# Helical binders for a strand surface of a Psychrosphaera DUF2846 protein

The site on this DUF2846 domain-containing protein from Psychrosphaera poses a problem of mixed chemistry. Its strands place leucines and a phenylalanine among arginines and small polar residues, so a binder has to cover greasy surface without stranding charges or hydrogen-bonding groups. All structures and binding effects here are computed judgments from a structure prediction model, not measurements.

Target sequence: MKFLKPILLTLSLGLVTACGTVINTTSQAEEAAYLVVKGNLVNKTYSINKNAPVAFPESEMNVVRVQVPLGNVLFKVYEADKVILNRTLFLSNKDNREISLP

Starting binder: SPVYLFYEIASMSDKEIEKEAKAMGEIVRNNATELFNFIDQSGLSDSDKKEIFYALERIQEYAEKGDDAKVADEFIKIKKVLNQ

Structure prediction before any mutation:
């Protein structure tokens, strides 16, 4: 079993750990993460985890933002029933993770 | 089992990782979900898990693009986390 470095330091970050506090536990109505998908979206669909593929939203400038769950997410993009992108990602609350289509 | 990759890279030199980056990147691409689940269920700290998850994410992208040098760089980051 490996331990990470033991420290602590310092953090200065502020603190308590969370800083003066920083971890602001303000409650939010929802927790969500997002994929920012860039590229040519015409005639393509996507799936999240085990869900069925759906069309991308209308896009200006070949960019769309897709809401995804937190944690480990399997993201696939299809063109003509062929998988053209296959990514597993780890998403934290409020992440906006950029993905470029091939 | 693809999770054996983590044990292998922990014992490889940086030069060995550079030589094997293409093959190991393909193992990540073909088995990413299983590798993520293994790390998620490990006893590593949340910070170390995130560091490895982000590296695995980047490996998927770089391996798809054929950028083997960047694939190697990410495996070297994972090696450092595992050997702390």
């Amino acid at each position: 079993m490996k331990f990470l470095k033991p420290i602590l330091l310092t953090l200065s970050l502020g603190l308590v750990t969370a800083c003066g506090t920083v971890i602001n536990t303000t409650s939010q109505a929802e927790e969500a993460a997002y994929l920012v998908v860039k590229g040519n979206l015409v005639n393509k669909t996507y799936s999240i985890n085990k869900n069925a593929p759906v069309a991308f939203p209308e896009s200006e400038m070949n960019v769309v933002r897709v809401q995804v769950p937190l944690g480990n997410v399997l993201f696939k993009v299809y063109e003509a029933d062929k998988v053209i992108l296959n990514r597993t990602l780890f998403l934290s609350n409020k992440d906006n993770r950029e993905i470029s289509l091939p | 089992s693809p999770v054996y990759l983590f044990y292998e890279i922990a014992s490889m030199s940086d030069k060995e990782i550079e030589k094997e980056a293409k093959a190991m990147g393909e193992i990540v691409r073909n088995n990413a979900t299983e590798l993520f689940n293994f790390i998620d269920q490990s006893g590593l700290s949340d910070s170390d898990k995130k560091e490895i998850f982000y590296a695995l994410e980047r490996i998927q992208e770089y391996a798809e693009k054929g950028d083997d040098a960047k694939v190697a760089d990410e495996f070297i980051k994972i090696k450092k986390v595992l050997n702390q």

The binder initially engages through helices 2 and 3. Each step makes substitutions in the incumbent, the best design up to that point.

## The arginine contacts and their neighbors

Step 1 is Glu64Arg/Asn83Thr. Binder Glu64 forms a salt bridge with target Arg87, while Asn83 only grazes target Lys2. The pair is predicted to be severely damaging. Arg64 finds no stable partner and Thr83 brushes target Phe3, although binder Glu61 takes up Arg87 and binder Tyr7 meets target Leu4. Charge repulsion near Arg87 is a likely cause, but neither substitution is isolated.

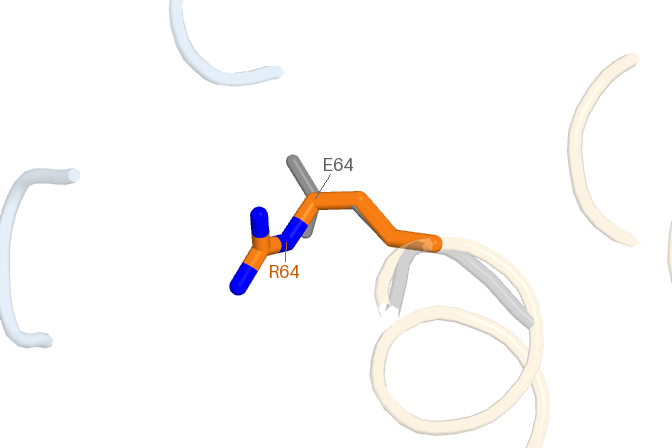
Glu64Arg, with no target residue close enough to draw; close-ups show old side chains in gray, new ones in orange and target residues in blue. These views use one predicted model apiece and draw its polar contacts as dashes; the description keeps to bonds found in a majority of the models.

Step 2, Thr33Asn/Glu57Met, replaces a threonine that hydrogen-bonds to target Thr88 and a glutamate that lies against target Leu89 while pairing with Arg97. It ranks far lower, and the model cannot place the binder with confidence. Methionine could cover a leucine but cannot form a salt bridge, which may explain part of the loss.

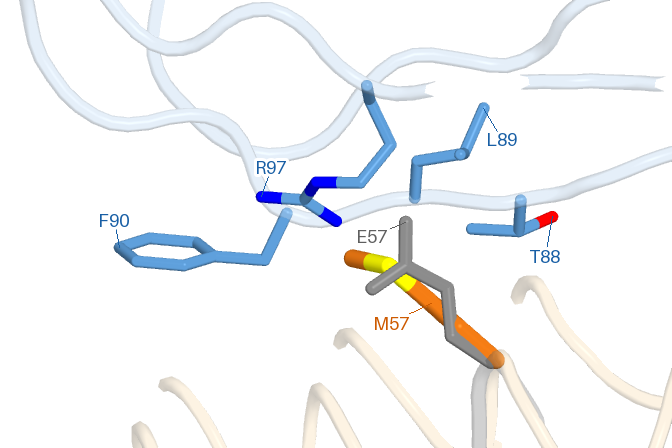
Glu57Met overlaid on the incumbent's pose, beside target Thr88, Leu89, Phe90 and Arg97.

In step 3, Asp48Ser/Glu57Ala, the aspartate has no lasting target contact, while Glu57 holds Leu89 and Arg97. The variant underperforms badly in silico and yields no reliable pose. Suspicion falls on position 57, the only one of the two in the interface.

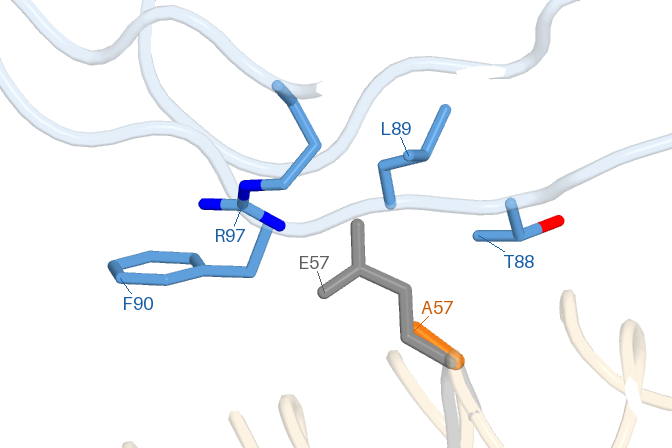
Glu57Ala overlaid near target Leu89, Phe90 and Arg97.

Step 4 introduces Phe53Trp/Gln60Asp. Binder Phe53 rests on target Phe90, and Gln60 lies along target Arg87 while hydrogen-bonding to the Thr88 backbone. The pair is predicted to impair binding greatly, leaving the docking uncertain. Tryptophan may crowd Phe90, aspartate may fall short of the backbone, or both.

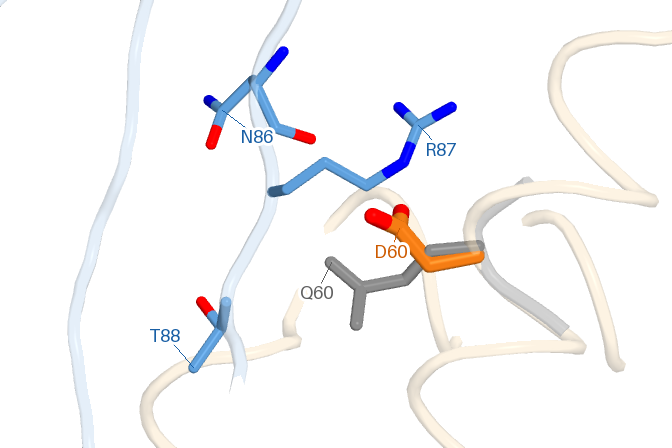
Gln60Asp overlaid near target Asn86, Arg87 and Thr88.

Step 5, Glu57Asp, shortens the side chain that touches target Leu89 and Arg97 by one methylene. This is predicted to diminish binding sharply, and no dependable pose emerges. Since the charge is unchanged, reach probably matters: glutamate can lay its carbon chain against the leucine and still deliver a carboxylate to the arginine.

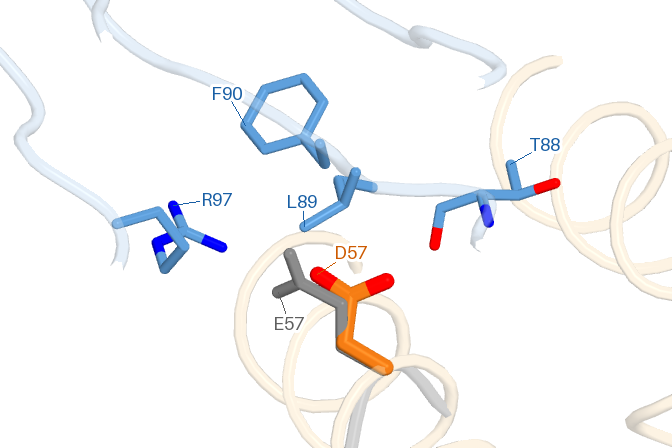
Glu57Asp overlaid near target Leu89, Phe90 and Arg97.

Step 6 combines Lys50Glu/Glu57Gln. Binder Lys50 lies over target Phe90 and hydrogen-bonds to Ser92, and Glu57 makes its Leu89 and Arg97 contacts. The combination ranks much lower, with no trustworthy placement. Glutamine keeps the length but loses the charge, while Glu50 reverses a charge beside an aromatic ring. Either could be responsible.

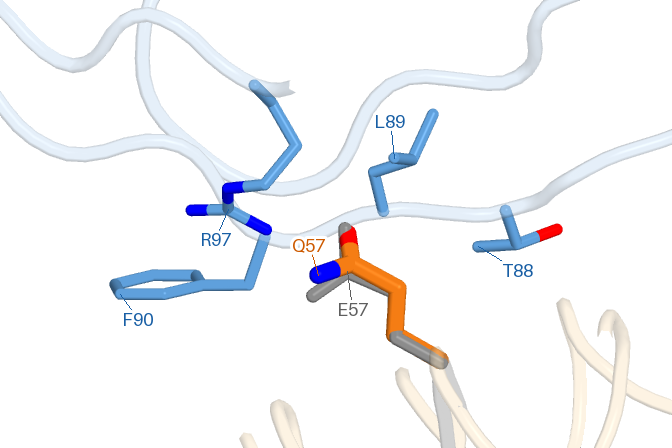
Glu57Gln overlaid near target Leu89, Phe90 and Arg97.

Step 7 makes Glu57Ala alone, trimming the partner of target Leu89 and Arg97 to a methyl group. It is predicted to be highly damaging, and the pose is again unresolved. Losing this side chain is therefore enough to account for step 3, presumably because packing and ion pairing disappear together.

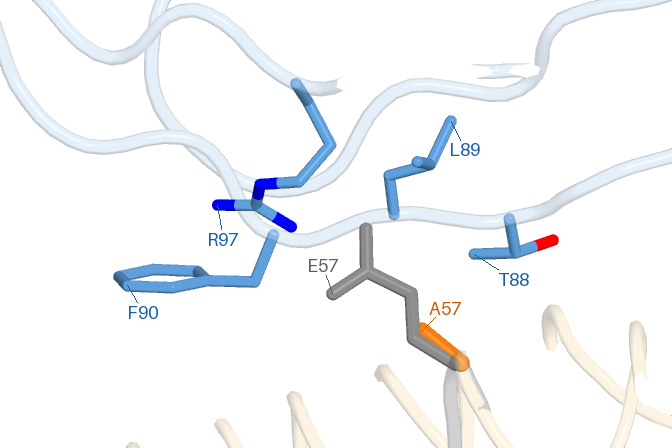
The single substitution Glu57Ala overlaid near target Thr88, Leu89, Phe90 and Arg97.

## Around target Asn72, Thr88 and Phe90

Step 8, Asp40Ser, changes a helix 2 residue that makes only glancing contact with target Asn72. It is predicted to improve binding and becomes the incumbent. Ser40 hydrogen-bonds to Asn72, and binder Asn37 now does too. A small neutral hydroxyl may approach the amide more easily than a carboxylate, which is costly to strip of water.

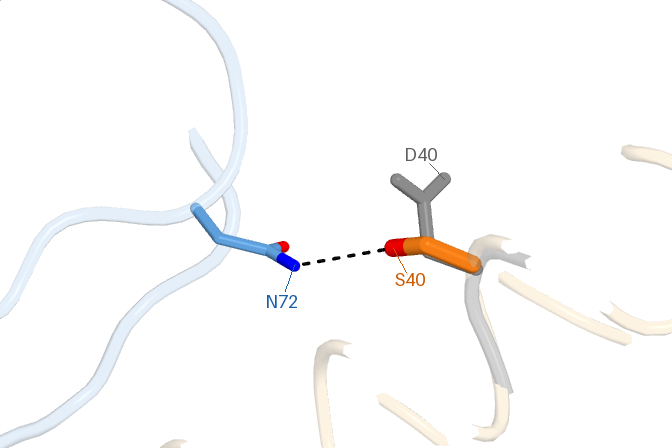
Asp40Ser with target Asn72.

Step 9 is Gln60Tyr, at the residue that runs along target Arg87 and bonds to the Thr88 backbone. It underperforms by a wide margin in silico, without a credible pose. A rigid ring probably cannot reproduce the geometry of glutamine's flexible amide. Together with step 4, this suggests a need for the right length and shape.

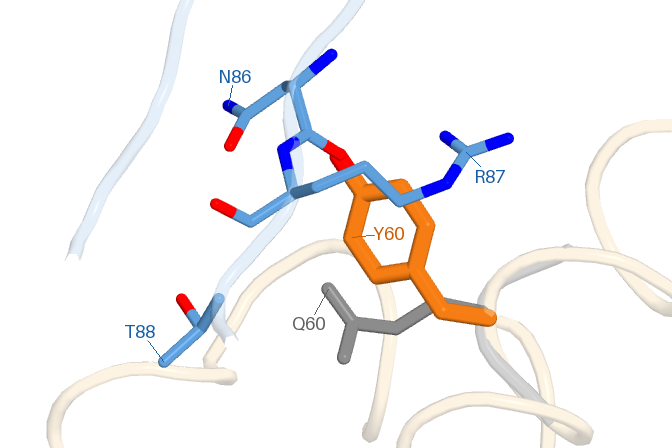
Gln60Tyr overlaid near target Asn86, Arg87 and Thr88.

Step 10 makes Phe36Ser/Val81Phe. Binder Phe36 nestles among target Asn72, Thr88, Leu89 and Phe90, whereas Val81 has no regular partner. The pair is predicted to impair binding severely. Ser36 only skims Asn72 and Thr88, and both the Ser40 hydrogen bond and the packing of Lys50 on Phe90 vanish. Phe81 grazes target Lys5, binder Tyr7 reaches target Leu9, and binder Thr33 gains a backbone hydrogen bond with Asn72. These additions apparently cannot replace the central ring.

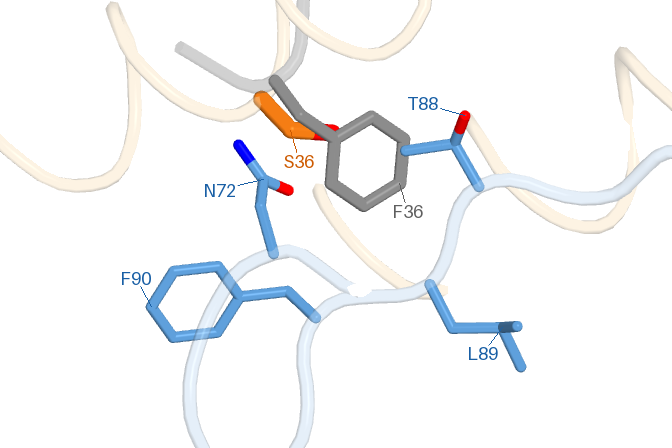
Phe36Ser among target Asn72, Thr88, Leu89 and Phe90.

Step 11, Ser40Asn/Phe53His, alters the hydrogen-bond partner of target Asn72 and the ring against target Phe90. It ranks far below the incumbent, and the model settles on no convincing arrangement. Histidine offers a smaller, more polar face, and asparagine may fit less well than serine, but their effects cannot be separated.

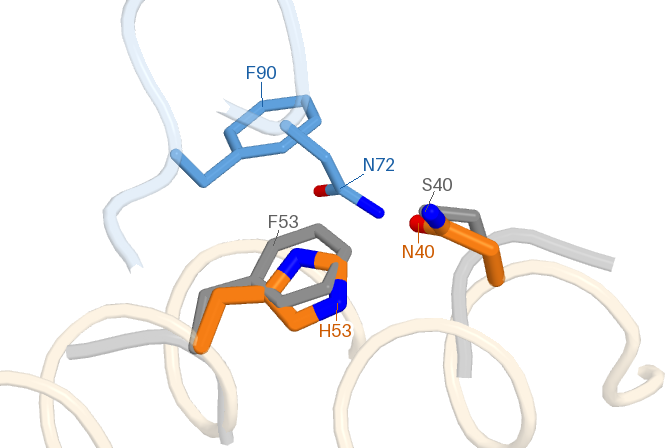
Ser40Asn/Phe53His with target Asn72 and Phe90.

Step 12 is Thr33Pro/Ser42Thr. Binder Thr33 is the starting design's hydrogen-bond partner for target Thr88, and Ser42 sits in a loop without persistent target contact. The pair is predicted to be advantageous and is carried forward. The binder shifts, Pro33 settles against target Leu74, and Thr42 stays unengaged. Binder Lys50 regains the hydrogen bond to target Ser92 seen at the start, while Asn37 loses its bond to Asn72. Proline's nonpolar ring plausibly suits the leucine, though the loop substitution may contribute.

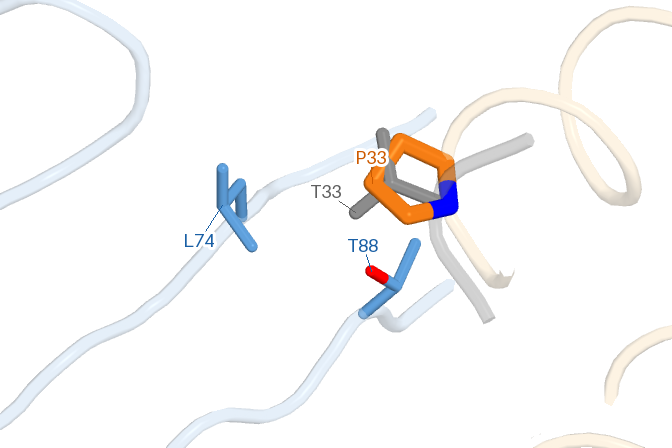
Thr33Pro with target Leu74 and Thr88.

Step 13 introduces Phe36Ala/Tyr54His. Phe36 contacts target Asn72, Thr88, Leu89 and Phe90, while Tyr54 by now only brushes target Phe90, Asp95 and Arg97. A steep drop in binding is predicted. Ala36 hardly reaches Asn72 and Thr88, and His54 remains marginal. In the shifted pose, binder Ala32 meets Thr88, but Ser40 and Lys50 lose their hydrogen bonds. As in step 10, the ring seems to position its neighbors as well as cover surface, though both tests include a second substitution.

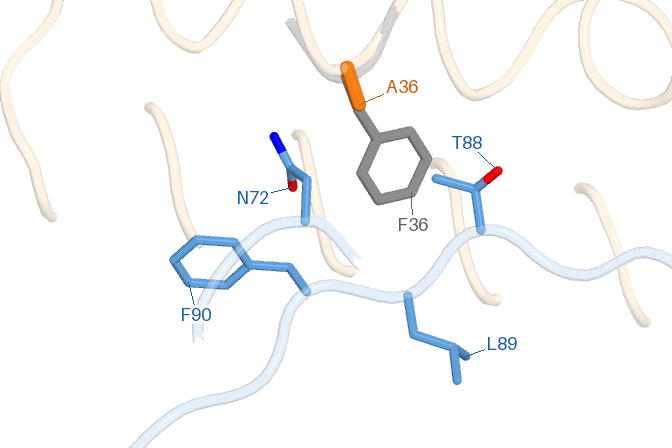
Phe36Ala among target Asn72, Thr88, Leu89 and Phe90.

## Near the target's N-terminal segment

Step 14, Gln41Lys, changes a helix 2 residue with no sustained target contact. It is predicted to be tolerated, ranking about level, so the incumbent stays. Lys41 also finds no partner, which probably explains why the added charge matters little.

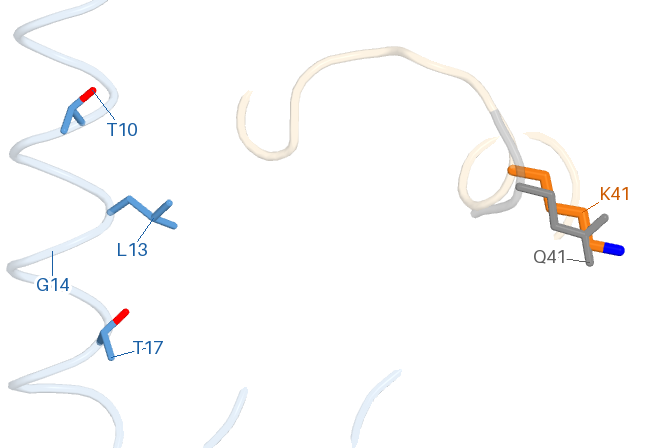
Gln41Lys with target Thr10, Leu13, Gly14 and Thr17.

Step 15, Tyr7Phe, removes the hydroxyl from a helix 1 residue that has no consistent partner in the incumbent. The ranking is essentially unchanged, and the substitution is not kept. The pose shifts and Phe7 leans on target Pro6, but this contact outside the main site brings no evident predicted benefit.

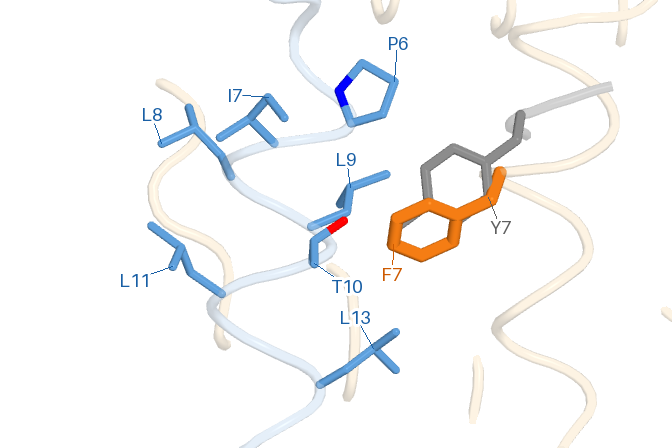
Tyr7Phe beside the target segment containing Pro6, Ile7, Leu8 and Leu9.

## The polar partners of Asn72, Arg87 and Arg97

Step 16 makes Ser40Thr/Glu64Asp, changing the hydrogen-bond partner of target Asn72 and the salt-bridge partner of target Arg87. It outperforms the incumbent in silico and replaces it. Both interactions survive in a shifted pose. Threonine and aspartate may hold the same functional groups with less freedom of movement, but the contacts do not explain the gain or show which substitution supplies it.

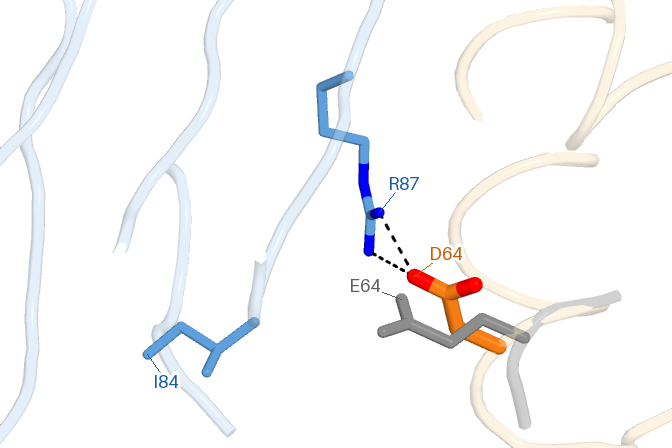
Glu64Asp with target Ile84 and Arg87.

Step 17 is Thr40Ala/Glu57Lys. Thr40 bonds to target Asn72, and Glu57 now hydrogen-bonds to the target's Phe90 backbone as well as contacting Leu89 and Arg97. The pair is predicted to diminish binding drastically, and no secure pose remains. Lysine probably repels Arg97, and the missing hydroxyl at position 40 may add to the cost.

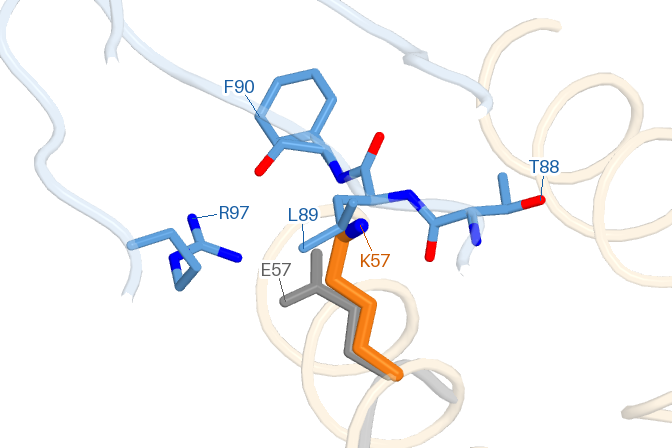
Glu57Lys overlaid near target Thr88, Leu89, Phe90 and Arg97.

## What the target asks of a binder

The best design comes from step 16 and carries Thr33Pro/Asp40Thr/Ser42Thr/Glu64Asp relative to the start. It ranks far higher than the starting binder, with a confidently predicted interface.

Final binder: SPVYLFYEIASMSDKEIEKEAKAMGEIVRNNAPELFNFITQTGLSDSDKKEIFYALERIQEYADKGDDAKVADEFIKIKKVLNQ

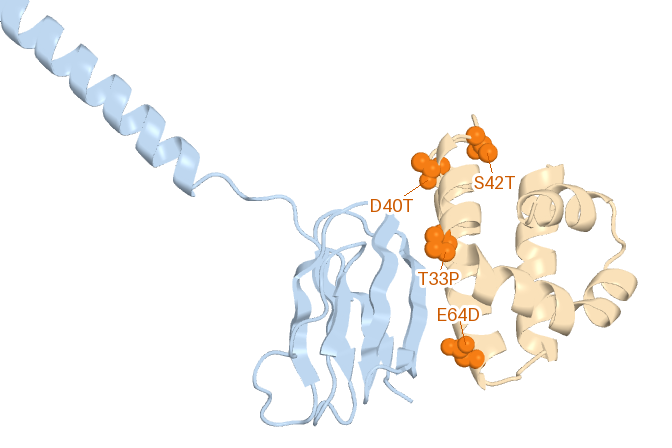
The final complex, with the target in pale blue, the binder in pale orange and side chains that differ from the start as orange spheres.

The predictions favor an aromatic center. Binder Phe36 spans target Asn72, Thr88, Leu89 and Phe90, while binder Phe53 and Lys50 also cover Phe90, with the lysine bonding to target Ser92. Variants that shrink position 36 or replace Phe53 or Lys50 all rank far lower, though always with another substitution present.

Around that center, the predictions favor closely fitted polar groups. The firmest case is glutamate at binder position 57, which appears to need both length and negative charge to serve target Leu89, Arg97 and the Phe90 backbone. Position 60 favors glutamine for the target's Thr88 backbone, position 40 a small hydroxyl for target Asn72, and position 64 an acid for target Arg87, where the shorter aspartate is accommodated. Proline is compatible at position 33, although its Leu74 contact is not among the final design's main ones.

The changes to avoid, on this computed evidence, are positive charges facing the target's arginines, a shortened or neutral residue at 57, a bulky ring at 60 and a small side chain at 36.